The target is a YcfA family protein from Ligilactobacillus (the sequence may be just one domain of it), and the binder is a nanobody. Both are numbered sequentially along the chains shown, so the nanobody numbers don't follow an antibody scheme.

Target sequence: MSEMTAKKLIDLLKKNGYNEVSIKGDHHKYKRETDGKTFVVPYTSLKSTIAPGTYKAICRQAGIAG

Starting nanobody: EVQLVESGGGQVETGGSLRLSCQASGSYSSVEKVAWFRQRPGKEREFVATIIIDDGSTTYGSSVKGRFTISRDNAKSTVYLQMNSLKPEDTAVYYCYALSEYGRSWGQGTQVTVSS

Modelled complex:
Amino acid sequence: MSEMTAKKLIDLLKKNGYNEVSIKGDHHKYKRETDGKTFVVPYTSLKSTIAPGTYKAICRQAGIAG
Amino acid sequence: EVQLVESGGGQVETGGSLRLSCQASGSYSSVEKVAWFRQRPGKEREFVATIIIDDGSTTYGSSVKGRFTISRDNAKSTVYLQMNSLKPEDTAVYYCYALSEYGRSWGQGTQVTVSS
Repeated sequence: MSEMTAKKLIDLLKKNGYNEVSIKGDHHKYKRETDGKTFVVPYTSLKSTIAPGTYKAICRQAGIAG
Repeated sequence: EVQLVESGGGQVETGGSLRLSCQASGSYSSVEKVAWFRQRPGKEREFVATIIIDDGSTTYGSSVKGRFTISRDNAKSTVYLQMNSLKPEDTAVYYCYALSEYGRSWGQGTQVTVSS
């Protein structure tokens, strides 16, 4: 499995209609405008590696690979 | 740490244009993304635009898409927000945000007022 960075995850979210709508500390909230679905992605840098379990949980929350 | 200084705000008539600047000092080479947010009177801070410094990719909020353009000049350590076709609804304090390898920074904000 290739290494998943915050940058790659954000790019995937953008392709699926999500945009960043607020930032509080390291918590970056994303919203899909078509249905208003929101969730938070925690990262401190775009180069941060996302643990596989965290990546899967975020994708599940976002409805991408669910 | 990166420090951010916004400029370019002011008062303009409906239909007018302004260009905001966000100049970064410190470790600009470590800056990964820059975003503009705004806070309209009585509202929460909301997303306007973002640019990924490394690849130049941009994203815009739906209310500004087609009217605003975010860009960068790496030689000047500066990110710009070109605001065209301004509407009274664009009246807000505009904040620059930067995420770097060493942390995150917010500017202090610049007021934009669009009169009808």

The starting design lays all three CDR loops and part of its framework against the target. In CDR1, the binder's Glu32 hydrogen-bonds to the target's Ser45 and the backbone of Leu46, while Lys33 forms a salt bridge with the target's Glu20 and a hydrogen bond to Tyr43. The framework residues Phe37 and Phe47 pack on the strand residues Glu20 to Ile23. In CDR2, Ile52 packs on the target's Lys7 and Leu46, Asp55 pairs with Lys7, and Thr58 and Thr59 both hydrogen-bond to Lys14. In CDR3, Tyr97 packs on the target's Ile23, Leu99 on Tyr43, Ser45 and Leu46, Glu101 pairs with Lys47, and Arg104 pairs with Asp26 and hydrogen-bonds to the backbone of Gly25.

Every structure here is a prediction, and "better" or "worse" binding is read from how those predicted interfaces score, not from a lab measurement. Each design below is compared with the parent sequence, meaning the best one so far.

The first design is D55N+T58G, both in CDR2. It is predicted to bind far worse, so the parent sequence stays. In the parent, Asp55 forms a salt bridge with the target's Lys7, and Thr58 uses its backbone to hydrogen-bond to Lys14. The variant's pose is too uncertain to read new contacts from. One likely factor is that asparagine is neutral and can't keep the charge pairing with Lys7, though the two substitutions aren't separated.

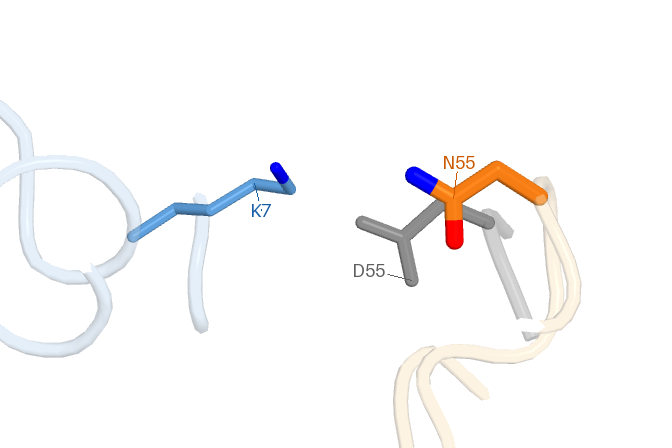
Close-up of D55N with the target's Lys7; the old side chain is gray, the new one orange and the target's residue blue. Throughout, dashed lines are the polar contacts of just the one model drawn; the discussion ignores those that don't recur across predictions.

Next comes K33R+E101D, one substitution in CDR1 and one in CDR3. Computed binding goes down, and the parent sequence is kept. Lys33 starts out paired with the target's Glu20 and hydrogen-bonded to Tyr43, while Glu101 pairs with and packs on Lys47. Both substitutions preserve the sign of the charge, so the altered size of the side chains is the likelier problem. The model doesn't settle on a reliable pose, so that stays a guess.

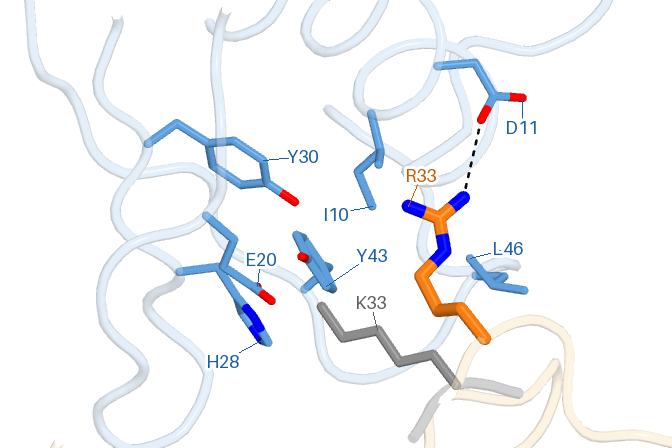
Close-up of K33R, with the target's Ile10, Asp11, Glu20, His28, Tyr30, Tyr43 and Leu46.

T59S+R104W touches the end of CDR2 and the end of CDR3. This design is predicted to bind better and becomes the parent sequence. Ser59 makes only slight contact with the target's Lys14 and Asn19, where Thr59 had a hydrogen bond and packing. Arg104 gives up its salt bridge with Asp26 and its hydrogen bond to the backbone of Gly25, and Trp104 packs on both residues instead. Lys33 also gains a hydrogen bond to the target's His28. The broad aromatic surface of tryptophan may make up for the lost charge pairing, but the pair was tested only together.

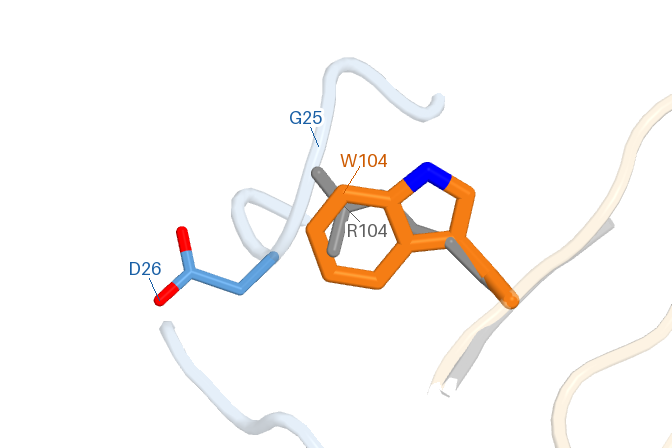
Close-up of R104W, with the target's Gly25 and Asp26.

D55S+Y97G+E101P changes CDR2 once and CDR3 twice. Predicted affinity is far lower, and the parent sequence carries on. Ser55 just grazes the target's Lys7 in place of a salt bridge, Gly97 has no lasting contact where Tyr97 packed on Ile23, and Pro101 loses the pairing with Lys47. Leu99 also lets go of Ser45 and Leu46. Phe47 picks up packing on Ser22 and Ile23, and Ser59 a hydrogen bond to the backbone of Glu20, but this doesn't rescue the score. Losing two salt bridges and an aromatic ring at once is a plausible cause, with no way to rank the three.

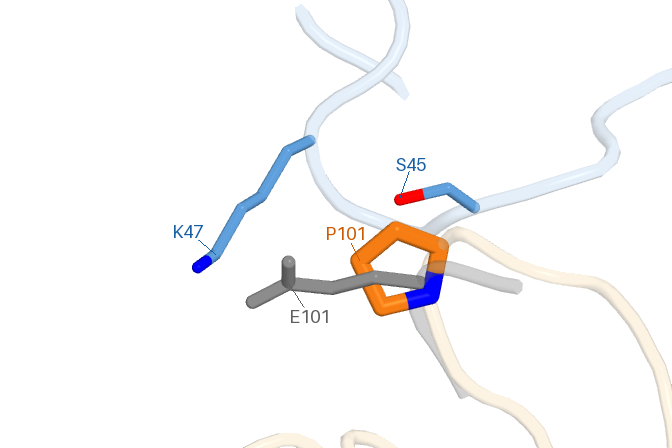
Close-up of E101P, with the target's Ser45 and Lys47.

L99Q+W104Q puts glutamine at two CDR3 positions. It is predicted to bind more weakly, so the parent sequence is unchanged. Leu99 packs on the target's Tyr43, Ser45 and Leu46, whereas Gln99 offers a hydrogen bond to the backbone of Thr44. Gln104 still packs on Gly25 and hydrogen-bonds to its backbone, but it loses Asp26, and the bond from Lys33 to His28 disappears. The new polar contacts probably don't repay the lost nonpolar and aromatic surface.

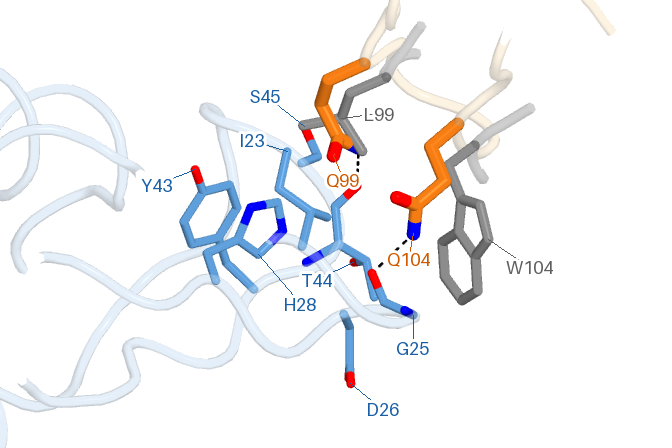
Close-up of L99Q and W104Q, with the target's Ile23, Gly25, Asp26, His28, Tyr43, Thr44 and Ser45.

K33L is a single substitution in CDR1. It is predicted to weaken binding greatly, and the parent sequence remains. Lys33 holds a salt bridge with the target's Glu20 and hydrogen bonds to His28 and Tyr43. Leucine has no charge and no hydrogen-bonding group in its side chain, so it can replace none of these, which probably explains the drop. The predicted pose itself becomes unreliable.

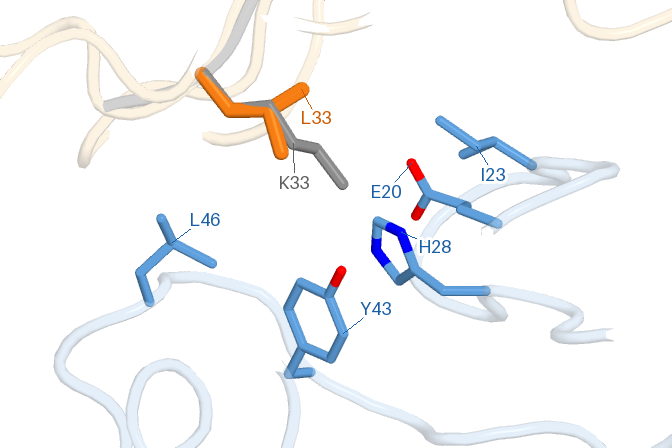
Close-up of K33L laid onto the earlier design's pose, with the target's Glu20, Ile23, His28, Tyr43 and Leu46.

D54N is another single substitution, in CDR2. Computed binding goes down sharply; the parent sequence is retained. This is puzzling, because Asp54 has only marginal contact with the target's Lys7 to begin with. The variant gives no trustworthy pose, and the contacts don't explain the size of the loss.

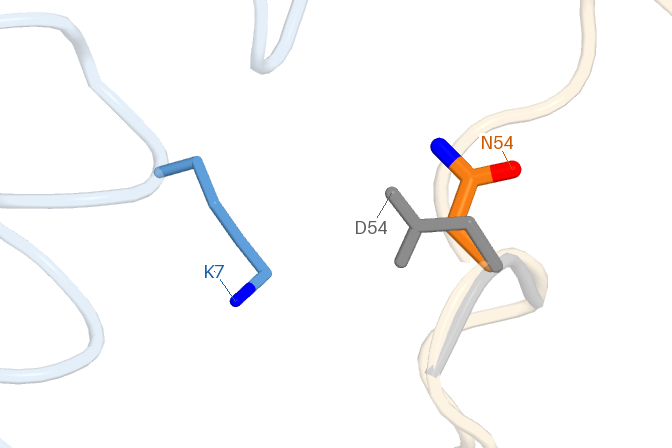
Close-up of D54N laid onto the earlier design's pose, with the target's Lys7.

D55R+L99E places a positive charge in CDR2 and a negative one in CDR3. The design is predicted to bind much worse, leaving the parent sequence in place. Asp55 pairs with the target's Lys7, although it also sits near the like-charged Asp11. Arginine would bring a positive charge towards Lys7, which is a reasonable suspect. Leu99 meanwhile loses its nonpolar side chain beside Tyr43, Ser45 and Leu46. No pose is predicted with confidence, so the shares can't be divided.

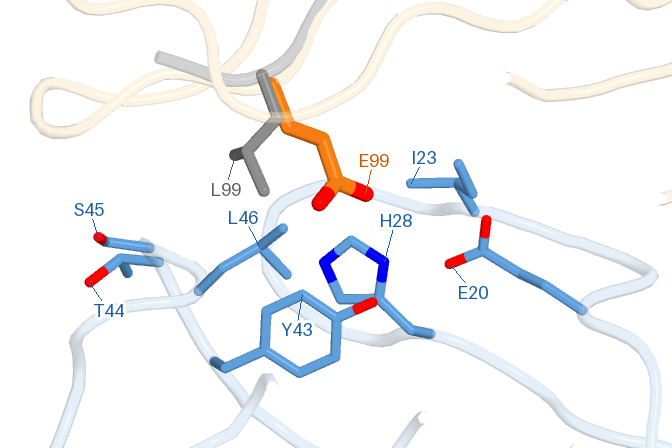
Close-up of L99E laid onto the earlier design's pose, with the target's Glu20, Ile23, His28, Tyr43, Thr44, Ser45 and Leu46.

D54S+L99K revisits two of those positions. Predicted affinity is again far lower, and the parent sequence holds. Asp54 has little contact to lose, while Leu99 packs on the target's Tyr43, Ser45 and Leu46. A charged lysine is a poor stand-in for leucine in that packing, which may account for part of the loss. Once more the variant's placement is uncertain.

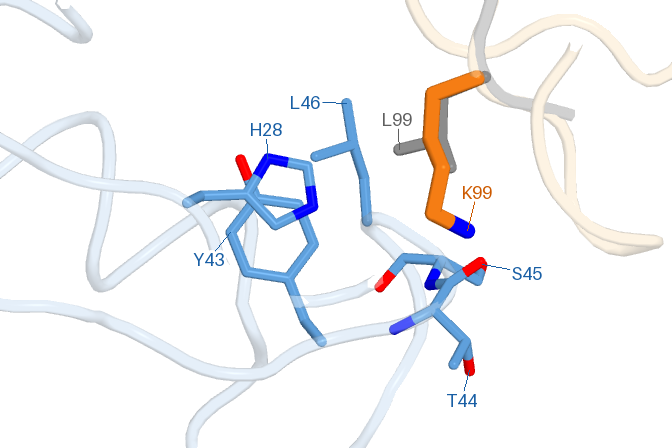
Close-up of L99K laid onto the earlier design's pose, with the target's His28, Tyr43, Thr44, Ser45 and Leu46.

I52W enlarges one CDR2 side chain. It is predicted to bind more tightly and becomes the parent sequence. Ile52 packs on the target's Lys7 and Leu46; Trp52 packs on Ile10 and Lys14 instead, and the whole pose shifts. Glu32 trades its contacts with Ser45 and the Leu46 backbone hydrogen bond for a salt bridge with Lys7. Lys33 now packs on Glu20, and Phe37 on Val21. As the only substitution, I52W gets the credit, probably because the larger aromatic side chain suits this helix surface.

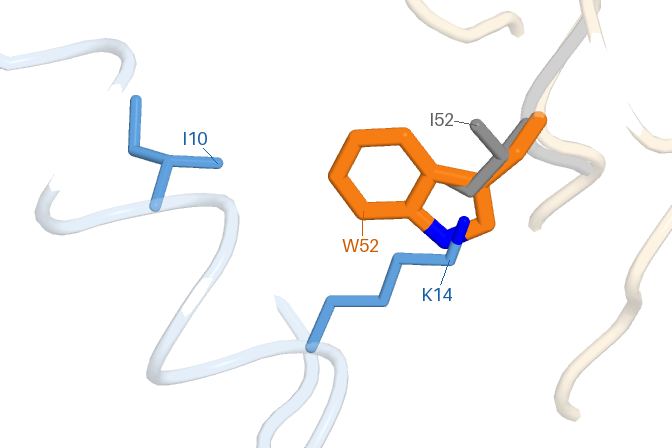
Close-up of I52W, with the old binder laid onto the new pose and the target's Ile10 and Lys14 shown.

K33L+W52I+E101D combines a repeat of K33L, a return to isoleucine at 52 and a shorter acid at 101. Computed binding falls a long way, and the parent sequence stands. Lys33 pairs with the target's Glu20, Trp52 packs on Ile10 and Lys14, and Glu101 packs on Lys47. The pose of the variant can't be trusted. Removing the Lys33 charge is a likely contributor, since K33L alone also did badly, but the other two may matter too.

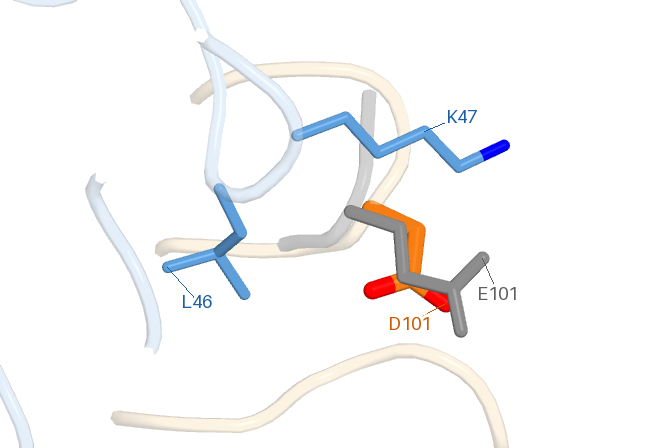
Close-up of E101D laid onto the earlier design's pose, with the target's Leu46 and Lys47.

D54R+E101M+Y102D makes one substitution in CDR2 and two in CDR3. It is predicted to strengthen binding, and it is the new parent sequence. Neither Asp54 nor Arg54 makes a steady contact with the target. Met101 packs on the target's Lys7, Leu46 and Lys47, where Glu101 packed on Lys47 alone, and its backbone hydrogen-bonds to the backbone of Leu46. Asp102 forms a salt bridge with Lys47, which Tyr102 only brushed. Glu32 gains packing on Lys7, while Trp104 loses Asp26. The improvement plausibly comes from the added packing and the new charge pair, but the three weren't tested apart.

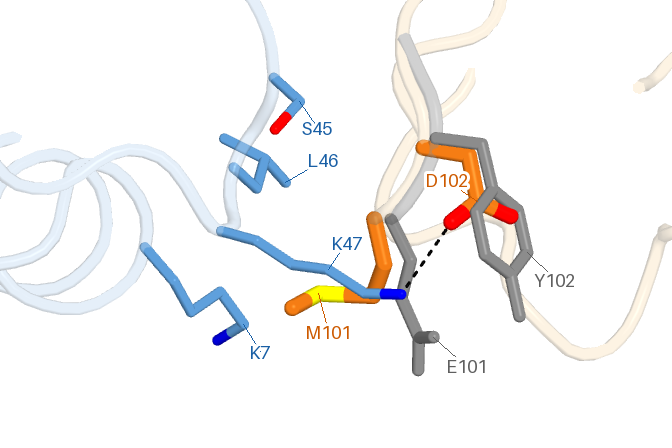
Close-up of E101M and Y102D, with the target's Lys7, Ser45, Leu46 and Lys47.

S100A trims a small CDR3 side chain. Predicted affinity is essentially unchanged, so the parent sequence is kept. Both Ser100 and Ala100 make only light contact with the target's Leu46. The serine hydroxyl has no recorded bond to the target, which fits the flat result.

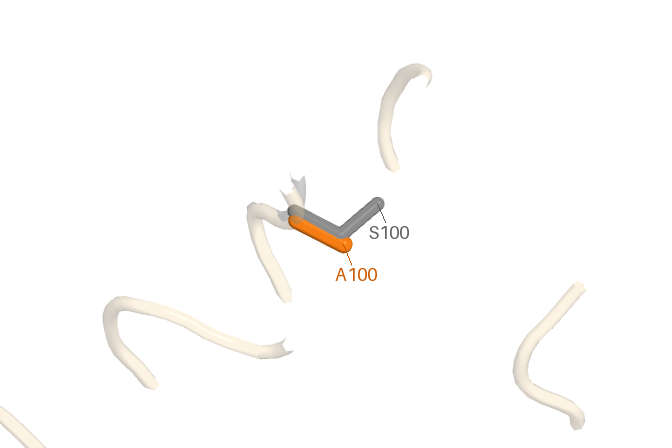
Close-up of S100A, with no target residue close enough to be drawn.

S59Y+Y97F+D102E alters CDR2 and two places in CDR3. The design is predicted to bind far worse, and the parent sequence survives. Tyr59 packs on the target's Asn19 and Glu33 and hydrogen-bonds to Glu33, replacing Ser59's bond to Asn19. Phe97 keeps its packing on Ile23 but loses the hydrogen bond to Glu20, as it has no hydroxyl. Glu102 loses the salt bridge with Lys47, despite having the same charge as aspartate. Those two lost polar contacts are a fair explanation, not a proven one.

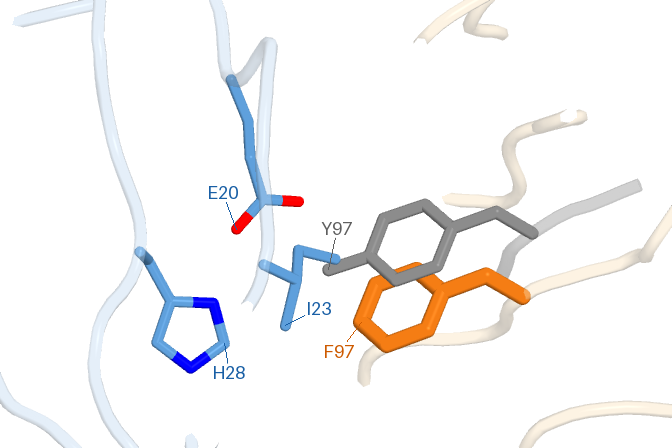
Close-up of Y97F, with the target's Glu20, Ile23 and His28.

S57E+S59L+L99I is a mix of polar and nonpolar changes. It is predicted to weaken binding severely; the parent sequence doesn't change. Glu57 gains a salt bridge with the target's Lys14, and Ile99 adds packing on Tyr43 to that on Leu46. Against this, Leu59 packs on Asn19 but can't keep Ser59's hydrogen bond to it. Lys33 stops packing on Glu20, and Trp52 on Ile10. The losses seem to outweigh the gains, though the contacts don't show which substitution is to blame.

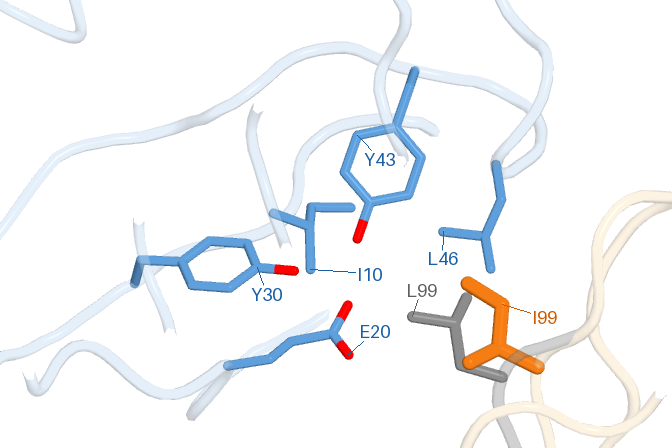
Close-up of L99I, with the target's Ile10, Glu20, Tyr30, Tyr43 and Leu46.

T50I+S100N changes two positions at the edge of the contact. Computed binding drops steeply, so the parent sequence continues. The residue at 50 lightly touches the target's Asn19 and the one at 100 lightly touches Leu46, both before and after. Lys33 gains a hydrogen bond to Tyr30, Glu32 stops packing on Lys7, and Arg54 ends up near the like-charged Lys7. These shifts look too small to explain so large a fall.

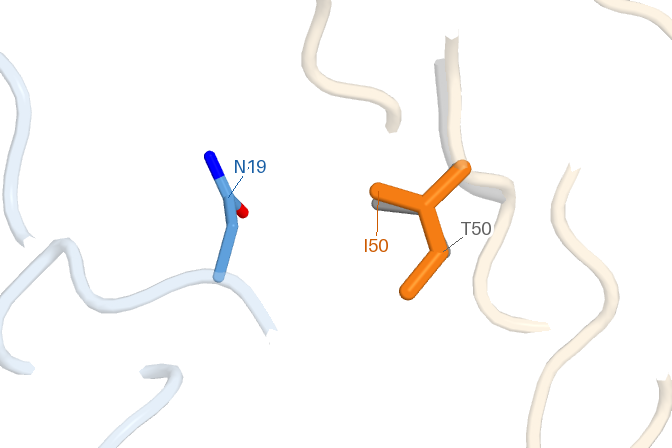
Close-up of T50I, with the target's Asn19.

S57L is a lone CDR2 substitution. It is predicted to bind about as well as the parent sequence, which is therefore retained. Ser57 scarcely meets the target's Lys14, whereas Leu57 packs on it. The extra contact seems to be worth little, perhaps because a nonpolar side chain gains little beside a charged one.

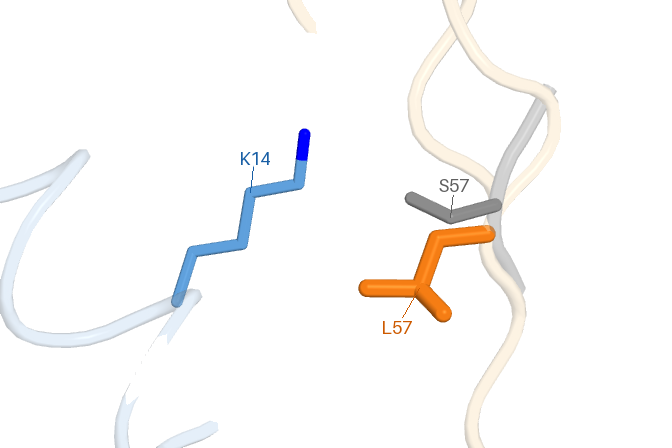
Close-up of S57L, with the target's Lys14.

W52I+M101E returns both positions to their starting residues. It is predicted to bind much more weakly, and the parent sequence stays put. Trp52 packs on the target's Ile10 and Lys14, and Met101 on Lys7, Leu46 and Lys47. Smaller isoleucine and charged glutamate probably give up much of that packing, but the pose is too doubtful to confirm it or to split the effect.

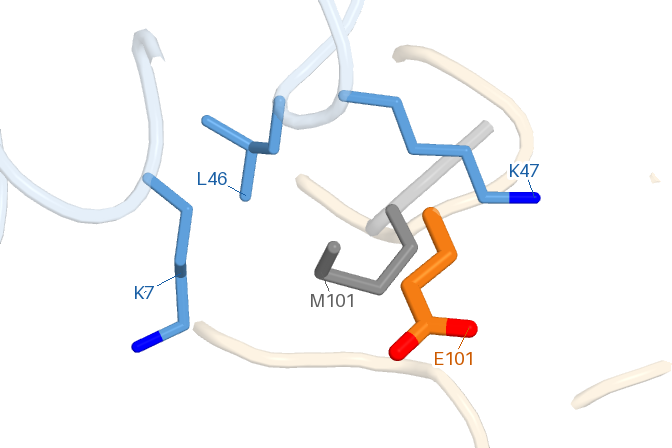
Close-up of M101E laid onto the earlier design's pose, with the target's Lys7, Leu46 and Lys47.

The best design overall is therefore the one that D54R+E101M+Y102D produced, which also carries I52W, T59S and R104W. It is predicted to bind far better than the starting nanobody.

Best design: EVQLVESGGGQVETGGSLRLSCQASGSYSSVEKVAWFRQRPGKEREFVATIWIRDGSTSYGSSVKGRFTISRDNAKSTVYLQMNSLKPEDTAVYYCYALSMDGWSWGQGTQVTVSS

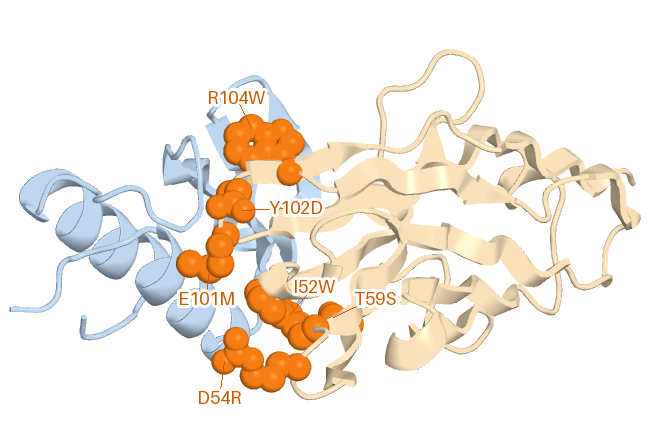
The whole final complex, with the target pale blue, the binder pale orange and the side chains that differ from the start shown as orange spheres.

So what does this target want from a binder? The predictions favor a positive charge at 33 to pair with the target's Glu20. Lysine is the safest choice, since leucine fails there even on its own. They also favor a large aromatic at 52 against Ile10 and Lys14, the clearest single gain.

In CDR3, the predictions favor nonpolar bulk at 101 over Lys7, Leu46 and Lys47, an aspartate at 102 for Lys47, and tryptophan at 104, which in the final pose packs on Ile23, His28, Tyr43 and Thr44. Leucine at 99 is worth keeping: polar and charged replacements all come out worse, though always alongside another change. Tyrosine at 97 offers both a ring for Ile23 and a hydrogen bond to Glu20, and its replacements were likewise tested only in company.

In CDR2, an acid at 55 looks valuable, pairing with Lys7 at the start and Lys14 at the end, but it too was never changed alone. A small serine at 59, bonded to Asn19, looks preferable to tyrosine or leucine, with the same doubt. Position 54 resists a simple rule: asparagine does badly alone, yet arginine sits in the best design without a steady contact. Positions 57 and 100 tolerate S57L and S100A but gain nothing from them.

The main things to avoid are removing the charge at 33, shrinking the side chain at 52, and putting polar or charged groups where 99 meets Leu46.